# Designing a nanobody against a RelE/ParE family toxin

The target is a type II toxin-antitoxin system RelE/ParE family toxin from Cytophagales.

Target sequence: MALQIIWTDEAKEEFRQTVAYLLDAFGDEVTEKHTDKLYHTLETLSQMPFIGKRHAEVPAIRQQVVRPYTVVCYTVVEEFLVVVNLKDSRKGGR

Starting nanobody, numbered sequentially along the chain: QVQLVETGGGLVQTGGSLRLSCKASGRTSLLQATGWFRQAPGKERDFVAKIEVIPGDTTYADSVKGRFTISRDNASNMVYLLMNNLKPEDTAVYYCAAQRFTASDTDFETSVNYWGQGTQVTVSS

This is the structural model for those sequences.
Amino acid sequence: MALQIIWTDEAKEEFRQTVAYLLDAFGDEVTEKHTDKLYHTLETLSQMPFIGKRHAEVPAIRQQVVRPYTVVCYTVVEEFLVVVNLKDSRKGGR
Amino acid sequence: QVQLVETGGGLVQTGGSLRLSCKASGRTSLLQATGWFRQAPGKERDFVAKIEVIPGDTTYADSVKGRFTISRDNASNMVYLLMNNLKPEDTAVYYCAAQRFTASDTDFETSVNYWGQGTQVTVSS
């Protein structure tokens, strides 16, 4: 059973900023390809939420890389997959 | 490179309900928000409602708040406008509208990139 995806305000803004950056730097085709990957990754996580690697210092947080630009940081609360942050995977991920 | 097609308009009595549908096709992965505007005869096109692609964020014009509900079916790229308790002043051509992501931060109400052809809603007394 797929979890319902919800987003923190911070994650929503980070998503908008990521897309804006990719559009400016790489244009429509690269950005569309990446957003497609991101949407499919979130769908997969909603069905298999425990495949992401646990964060070493905050074990409730899991991370899933969406190559080449994004790390999805999320947690599971009841029937929700909560997207907590989107981080730039190229800026040293830690 | 996005096409929007509206359906569901028609004639309804005061107090009635209609559901409008908007099907988006083409390069829809770059859409940031989809929504509805309406244009009554002799008036400017007015914002009605929007829903952002990231789930949960909806916005309504004050005149429809509490009566209209916008929703999105992610699997089908469908956006719906459920209109309840319709009044004669809701009579208008309703347009589906979509805003794409851009490198700059822009407001939906001033930055629509794609419009549908419109569907007539007529609310009789």

Every structure and outcome here is a computed prediction, and none rests on a binding measurement.

## S29E/A103W

What happens with S29E in CDR1 and A103W in CDR3? The design scores far below the start and has no reliable modelled pose. The binder's Ser29 had hydrogen-bonded to target Thr35 and Asp36, while its Ala103 rested against target Asp24. Glutamate may be repelled by Asp36, or tryptophan may be too bulky.

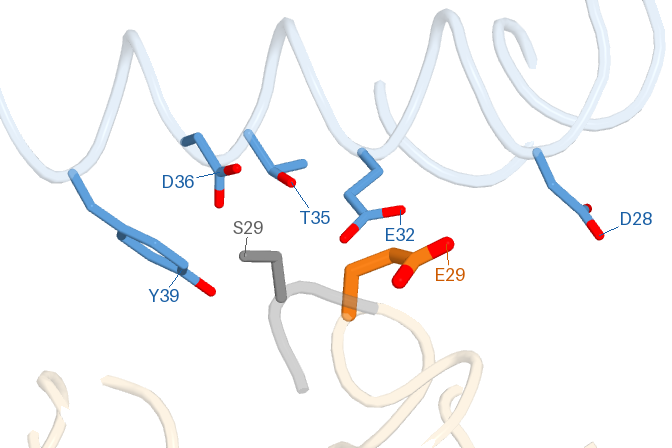
S29E near target Glu32, Thr35 and Asp36, with the old side chain gray, the new one orange and target residues blue. In every panel, a dashed line is a polar contact in that particular model; only those that persist from model to model count as bonds in the text.

## S29N/F101M

How does S29N fare alongside F101M in CDR3? This pair is expected to hurt. The binder's Asn29 keeps the backbone hydrogen bond to target Thr35 but loses the bond to Asp36. Methionine retains phenylalanine's contacts with target Phe15 and Val19 and adds Thr35, though a flexible chain may fill that space less well than a ring.

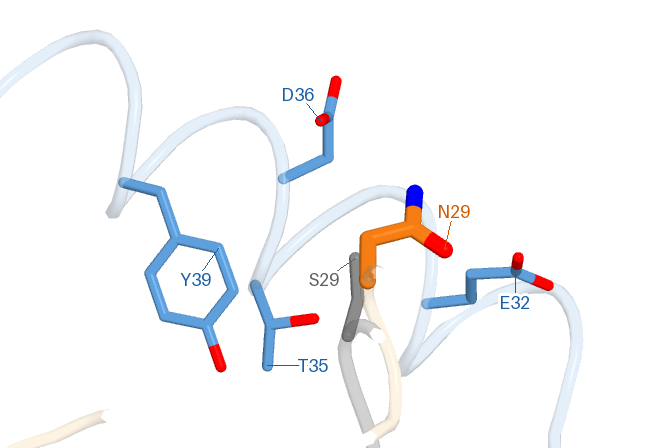
S29N beside target Glu32, Thr35, Asp36 and Tyr39.

## L30G/D105L

What about L30G in CDR1 with D105L in CDR3? The result is far inferior to the start by the score, with no dependable pose. The binder's Leu30 had lain against target Asp28, Thr31 and Glu32, whereas its Asp105 only grazed target Arg16. Losing the leucine's packing is the likelier cause, though neither replacement is tested alone.

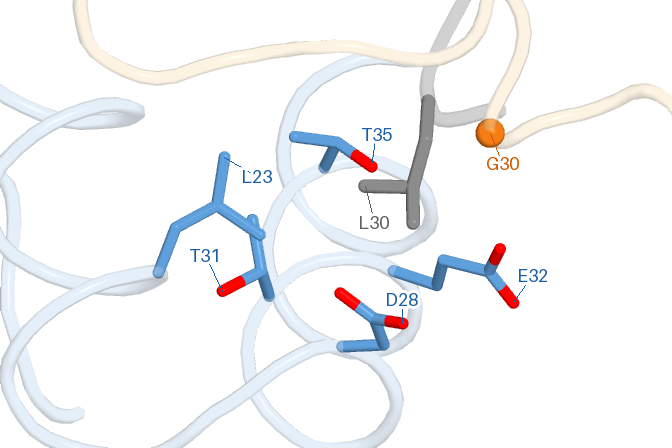
L30G near target Asp28, Thr31 and Glu32.

## R27Y/L30R

Where do two CDR1 replacements, R27Y/L30R, leave the nanobody? It scores far below the start and cannot be placed with confidence. Tyrosine cannot reproduce the salt bridge from binder Arg27 to target Glu32. Arginine at 30 might seem suited to the acidic surroundings, but it gives up leucine's compact, nonpolar shape.

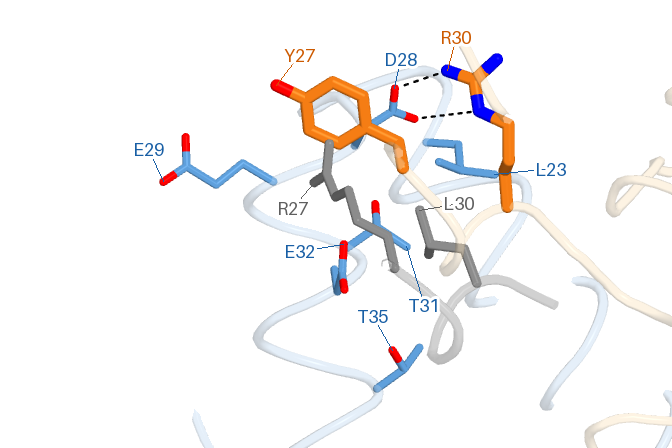
R27Y/L30R near target Asp28, Thr31 and Glu32.

## R27L/F101Y

What is the effect of R27L/F101Y? It scores above the start and becomes the best design so far. The binder's Leu27 still lies against target Glu32, without the salt bridge, so that charge pair appears dispensable. Its Tyr101 keeps the ring against target Phe15 and Val19 and also reaches Arg16. The wider contact may explain the gain, but the two replacements cannot be credited separately.

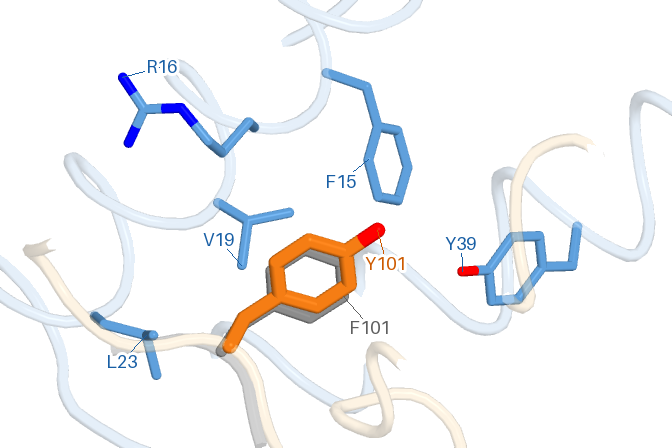
F101Y beside target Phe15, Arg16 and Val19.

## L30A/Y101D

With R27L/F101Y carried forward, what does L30A/Y101D do? It is expected to hurt greatly, and no trustworthy pose emerges. Alanine is probably too short to cover target Leu23, Asp28, Thr31 and Glu32 as the binder's Leu30 does in the best design so far. Aspartate, meanwhile, offers a charge to the nonpolar Phe15 and Val19 of the target.

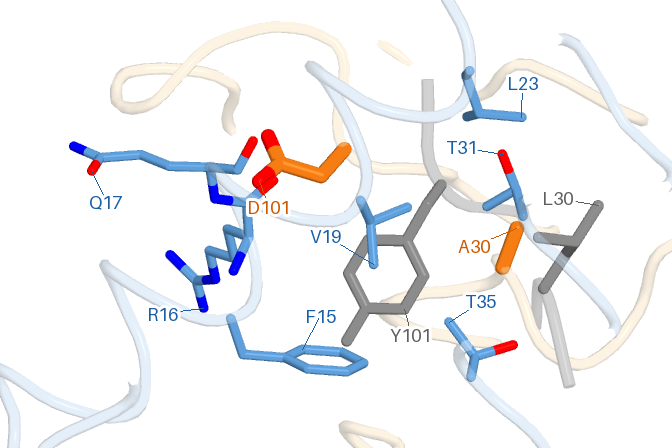
L30A/Y101D near target Phe15, Val19, Leu23 and Thr31.

## S29T

How does S29T, a single added methyl group, compare? It scores below the best design so far. The binder's Ser29 had hydrogen-bonded to target Glu32, Thr35 and Asp36. Threonine keeps bonds to the first two but only leans against Asp36, and binder Ile54 loses contact with target Lys12. The branch may keep the hydroxyl from its preferred position.

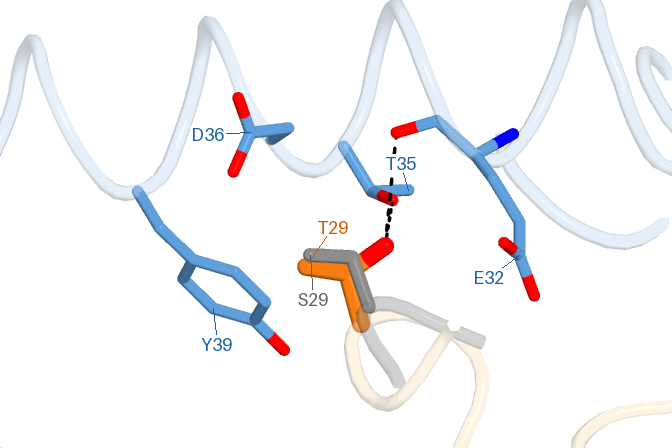
S29T among target Glu32, Thr35, Asp36 and Tyr39.

## V53L/R100K

What follows from V53L in CDR2 and R100K in CDR3? By the score, the design is far inferior to the best design so far. Yet leucine makes fuller contact with target Tyr39 than valine did, lysine preserves the salt bridge to target Asp28, and the CDR3 backbone gains hydrogen bonds to target Arg16. Binder Ile54 does lose target Lys12, but the contacts do not explain so large a drop.

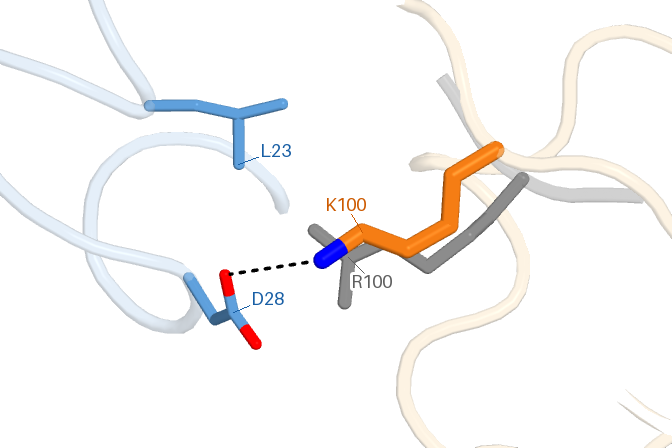
R100K near target Leu23 and Asp28.

## D57Y/Y101H

Does D57Y in CDR2, joined by Y101H, help or hurt? It is expected to hurt. The binder's residue 57 only brushes target Lys12, before and after. Histidine at 101 stays on target Phe15 and Val19 but no longer reaches Arg16, and binder Ile54 loses Lys12. The smaller, more polar ring may cover this patch less well.

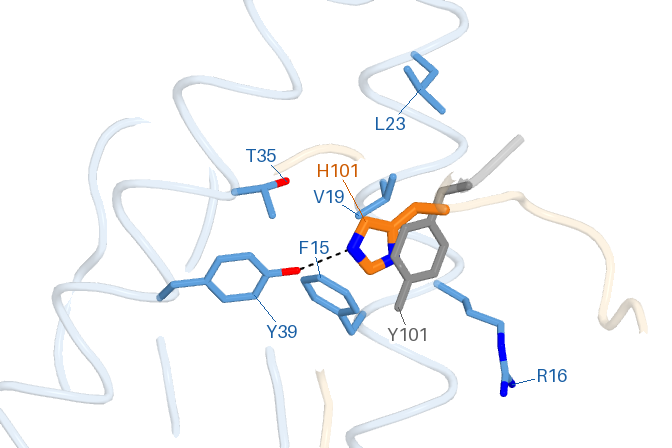
Y101H beside target Phe15, Arg16 and Val19.

## L30Y/Y101R

How does L30Y/Y101R turn out? It scores far below the best design so far, with no credible pose. Tyrosine may be too large for the leucine's place by target Leu23 and Thr31. Arginine at 101 removes the ring from target Phe15 and Val19 and could put a positive charge near Arg16.

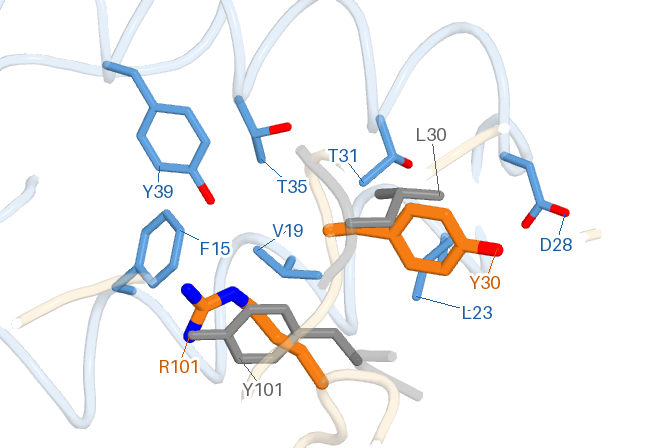
L30Y/Y101R near target Phe15, Val19, Leu23 and Thr31.

## L30R/R100Q

What if L30R is paired with R100Q? The combination is expected to hurt badly, and its pose is uncertain. Neutral glutamine cannot keep the salt bridge from binder Arg100 to target Asp28. A new arginine at 30 apparently does not compensate, and it also costs the leucine's packing.

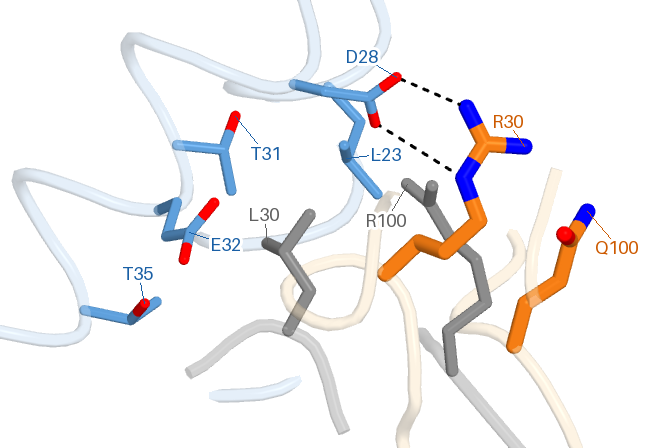
L30R/R100Q near target Leu23, Asp28 and Thr31.

## L27I/S29G

How do L27I and S29G fare together? They score far below the best design so far. Isoleucine touches target Glu32 just as leucine did. Glycine retains only the backbone hydrogen bond to target Thr35, giving up serine's bonds to Glu32 and Asp36 and its contact with Tyr39. Those losses, perhaps with a looser loop, probably account for the drop.

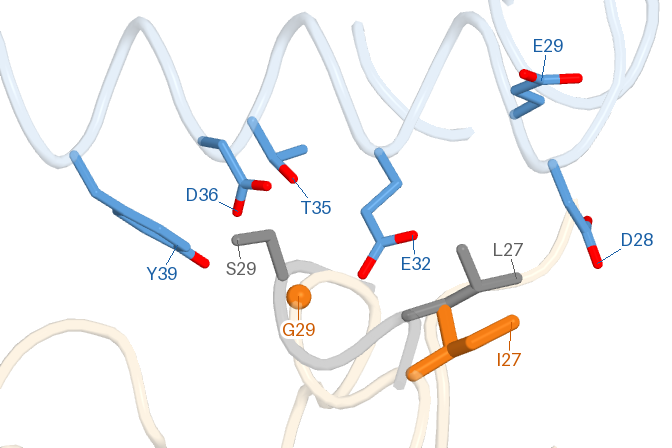
L27I/S29G near target Glu32, Thr35, Asp36 and Tyr39.

## I54E/T102M

What comes of I54E in CDR2 with T102M in CDR3? The design is far inferior by the score and lacks a reliable pose. The binder's Ile54 had nestled against target Trp7, Lys12, Phe15 and Tyr39, while its Thr102 only skimmed target Ala20 and Leu23. Burying a charge among aromatic rings is the more plausible problem, even with a lysine nearby.

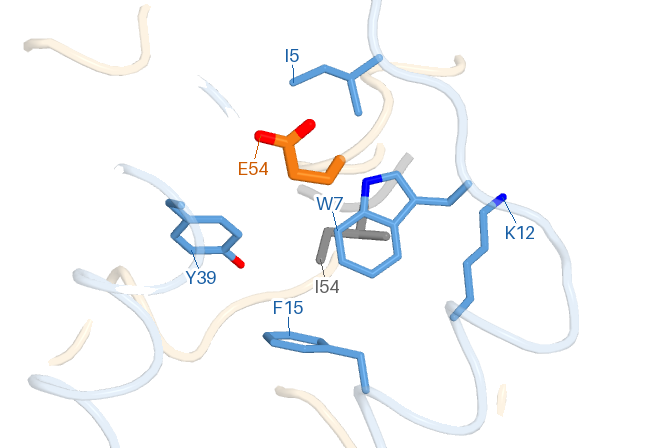
I54E among target Trp7, Lys12, Phe15 and Tyr39.

## D57N

What does D57N do alone? It scores about level with the best design so far and is not carried forward. Both aspartate and asparagine make only glancing contact with target Lys12. The salt bridge seen here in the starting model is absent from the best design so far, which may be why the charge matters little.

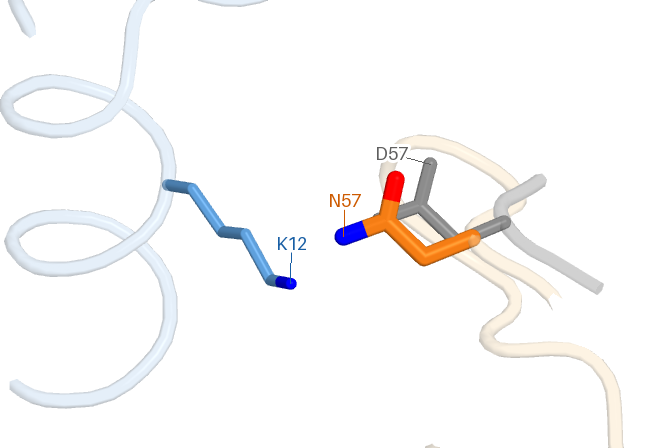
D57N near target Lys12.

## S29D

And how does S29D compare? This replacement is expected to hurt. The backbone hydrogen bond to target Thr35 survives, but the bonds to Glu32 and Asp36 are gone, and the new carboxylate sits close to both acids. Repulsion in place of hydrogen bonding is a likely explanation.

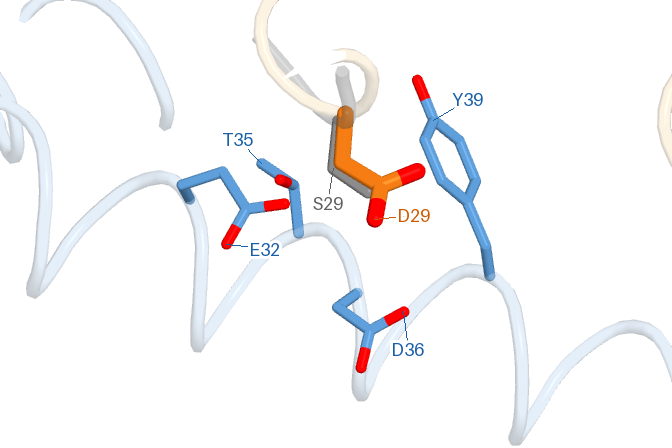
S29D beside target Glu32, Thr35 and Asp36.

## P55G

What happens when P55G takes a proline out of CDR2? The design is superior by the score and becomes the best design so far. Proline had pressed against target Trp7 and Lys12, which glycine scarcely reaches, and binder Ser29 loses some packing on target Thr35. The contacts do not explain the gain, though a freer backbone might let the loop settle more comfortably.

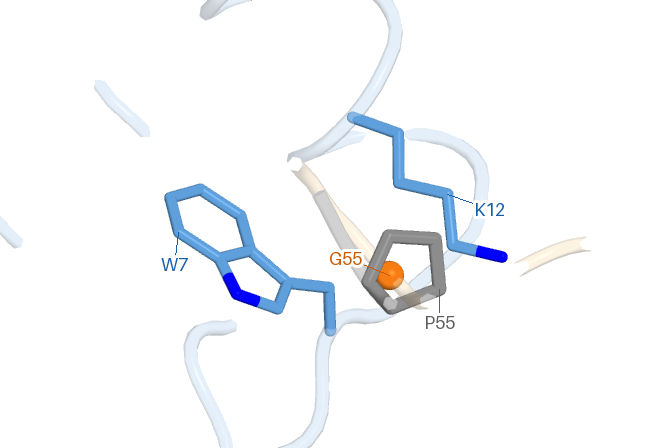
P55G near target Trp7 and Lys12.

## L27T/I54V

With P55G retained, what does L27T/I54V bring? It scores above the best design so far and takes its place. Threonine still lies against target Glu32, and valine keeps isoleucine's contacts with target Trp7, Lys12, Phe15 and Tyr39. Smaller side chains may fit more easily, but the unchanged contacts do not reveal which replacement helps.

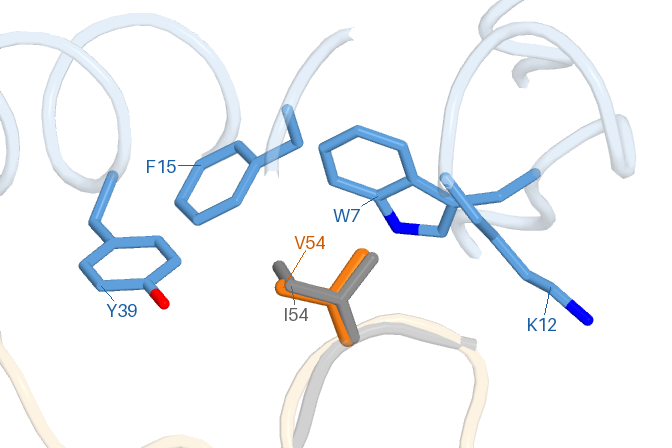
I54V among target Trp7, Lys12, Phe15 and Tyr39.

## T27F/L30K

How does T27F/L30K fare on this background? It is expected to hurt a great deal. Phenylalanine spreads over target Asp28, Glu29 and Glu32. Lysine touches target Leu23 and forms a salt bridge with Asp28, but abandons leucine's contacts with Thr31 and Glu32. Binder Ser29 loses its hydrogen bonds to target Glu32 and Thr35. A shifted CDR1 may therefore outweigh the new contacts, including backbone bonds from CDR3 to target Arg16.

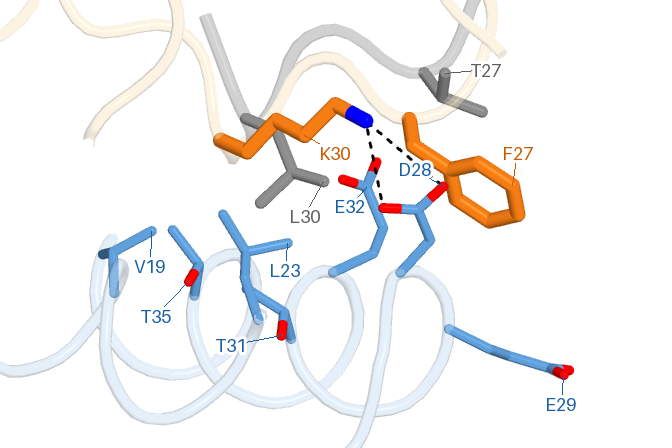
T27F/L30K near target Leu23, Asp28, Glu29, Thr31 and Glu32.

## R100K/Y101H

What is the effect of R100K/Y101H? It scores below the best design so far. Lysine keeps the salt bridge to target Asp28, histidine again falls short of target Arg16, and binder Val54 loses target Lys12. Each replacement also appears in an earlier lower-scoring pair, but neither is tested alone.

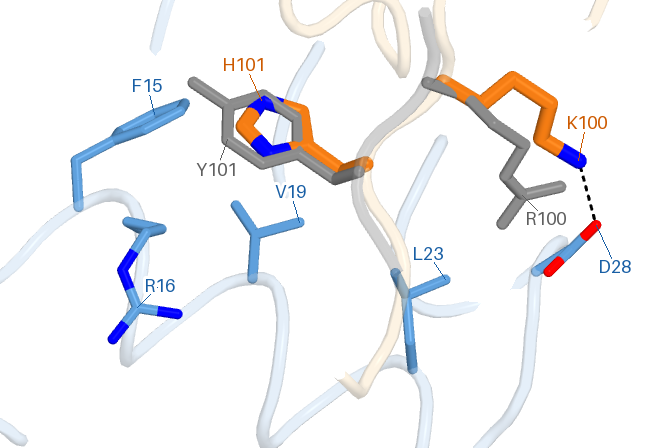
R100K/Y101H near target Phe15, Arg16, Val19 and Asp28.

## The resulting nanobody

The best design overall carries R27T/I54V/P55G/F101Y. It scores far above the start, and its interface is predicted with confidence.

Final sequence: QVQLVETGGGLVQTGGSLRLSCKASGTTSLLQATGWFRQAPGKERDFVAKIEVVGGDTTYADSVKGRFTISRDNASNMVYLLMNNLKPEDTAVYYCAAQRYTASDTDFETSVNYWGQGTQVTVSS

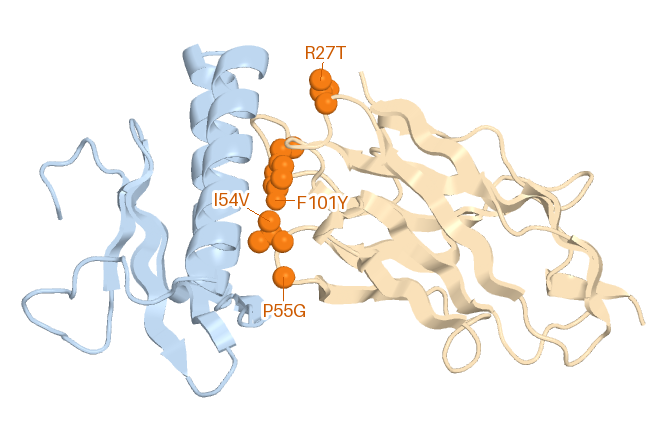
The whole final complex, with the target pale blue, the binder pale orange and side chains that differ from the start as orange spheres.

## What this target wants from a binder

The predictions favor a binder that covers the target's nonpolar patches and makes well-placed hydrogen bonds along its acidic helix.

In CDR1, they favor serine at 29, bonded to target Glu32, Thr35 and Asp36. Threonine and aspartate each score lower on their own. They also favor keeping Leu30 against target Thr31 and Glu32: every design that replaces it scores far lower, although always with a second replacement. Position 27 needs no positive charge, and threonine serves there.

In CDR2, the preference is for a compact nonpolar residue such as valine at 54, against target Trp7, Lys12, Phe15 and Tyr39, followed by glycine at 55. Binder Asp57 forms a salt bridge with Lys12 in the final model, though its charge made little difference when tested earlier.

In CDR3, the predictions favor tyrosine at 101, spanning target Phe15, Arg16 and Val19, and arginine at 100, paired with target Asp28. Binder Ala103 and Asp105 add contacts with target Asp24 and Arg16, respectively.

They argue against acids or extra bulk at 29 and, less certainly because those replacements come in pairs, against charges at 30, 54 or 101. They also caution against adding contacts at the expense of the packing and hydrogen bonds already in place.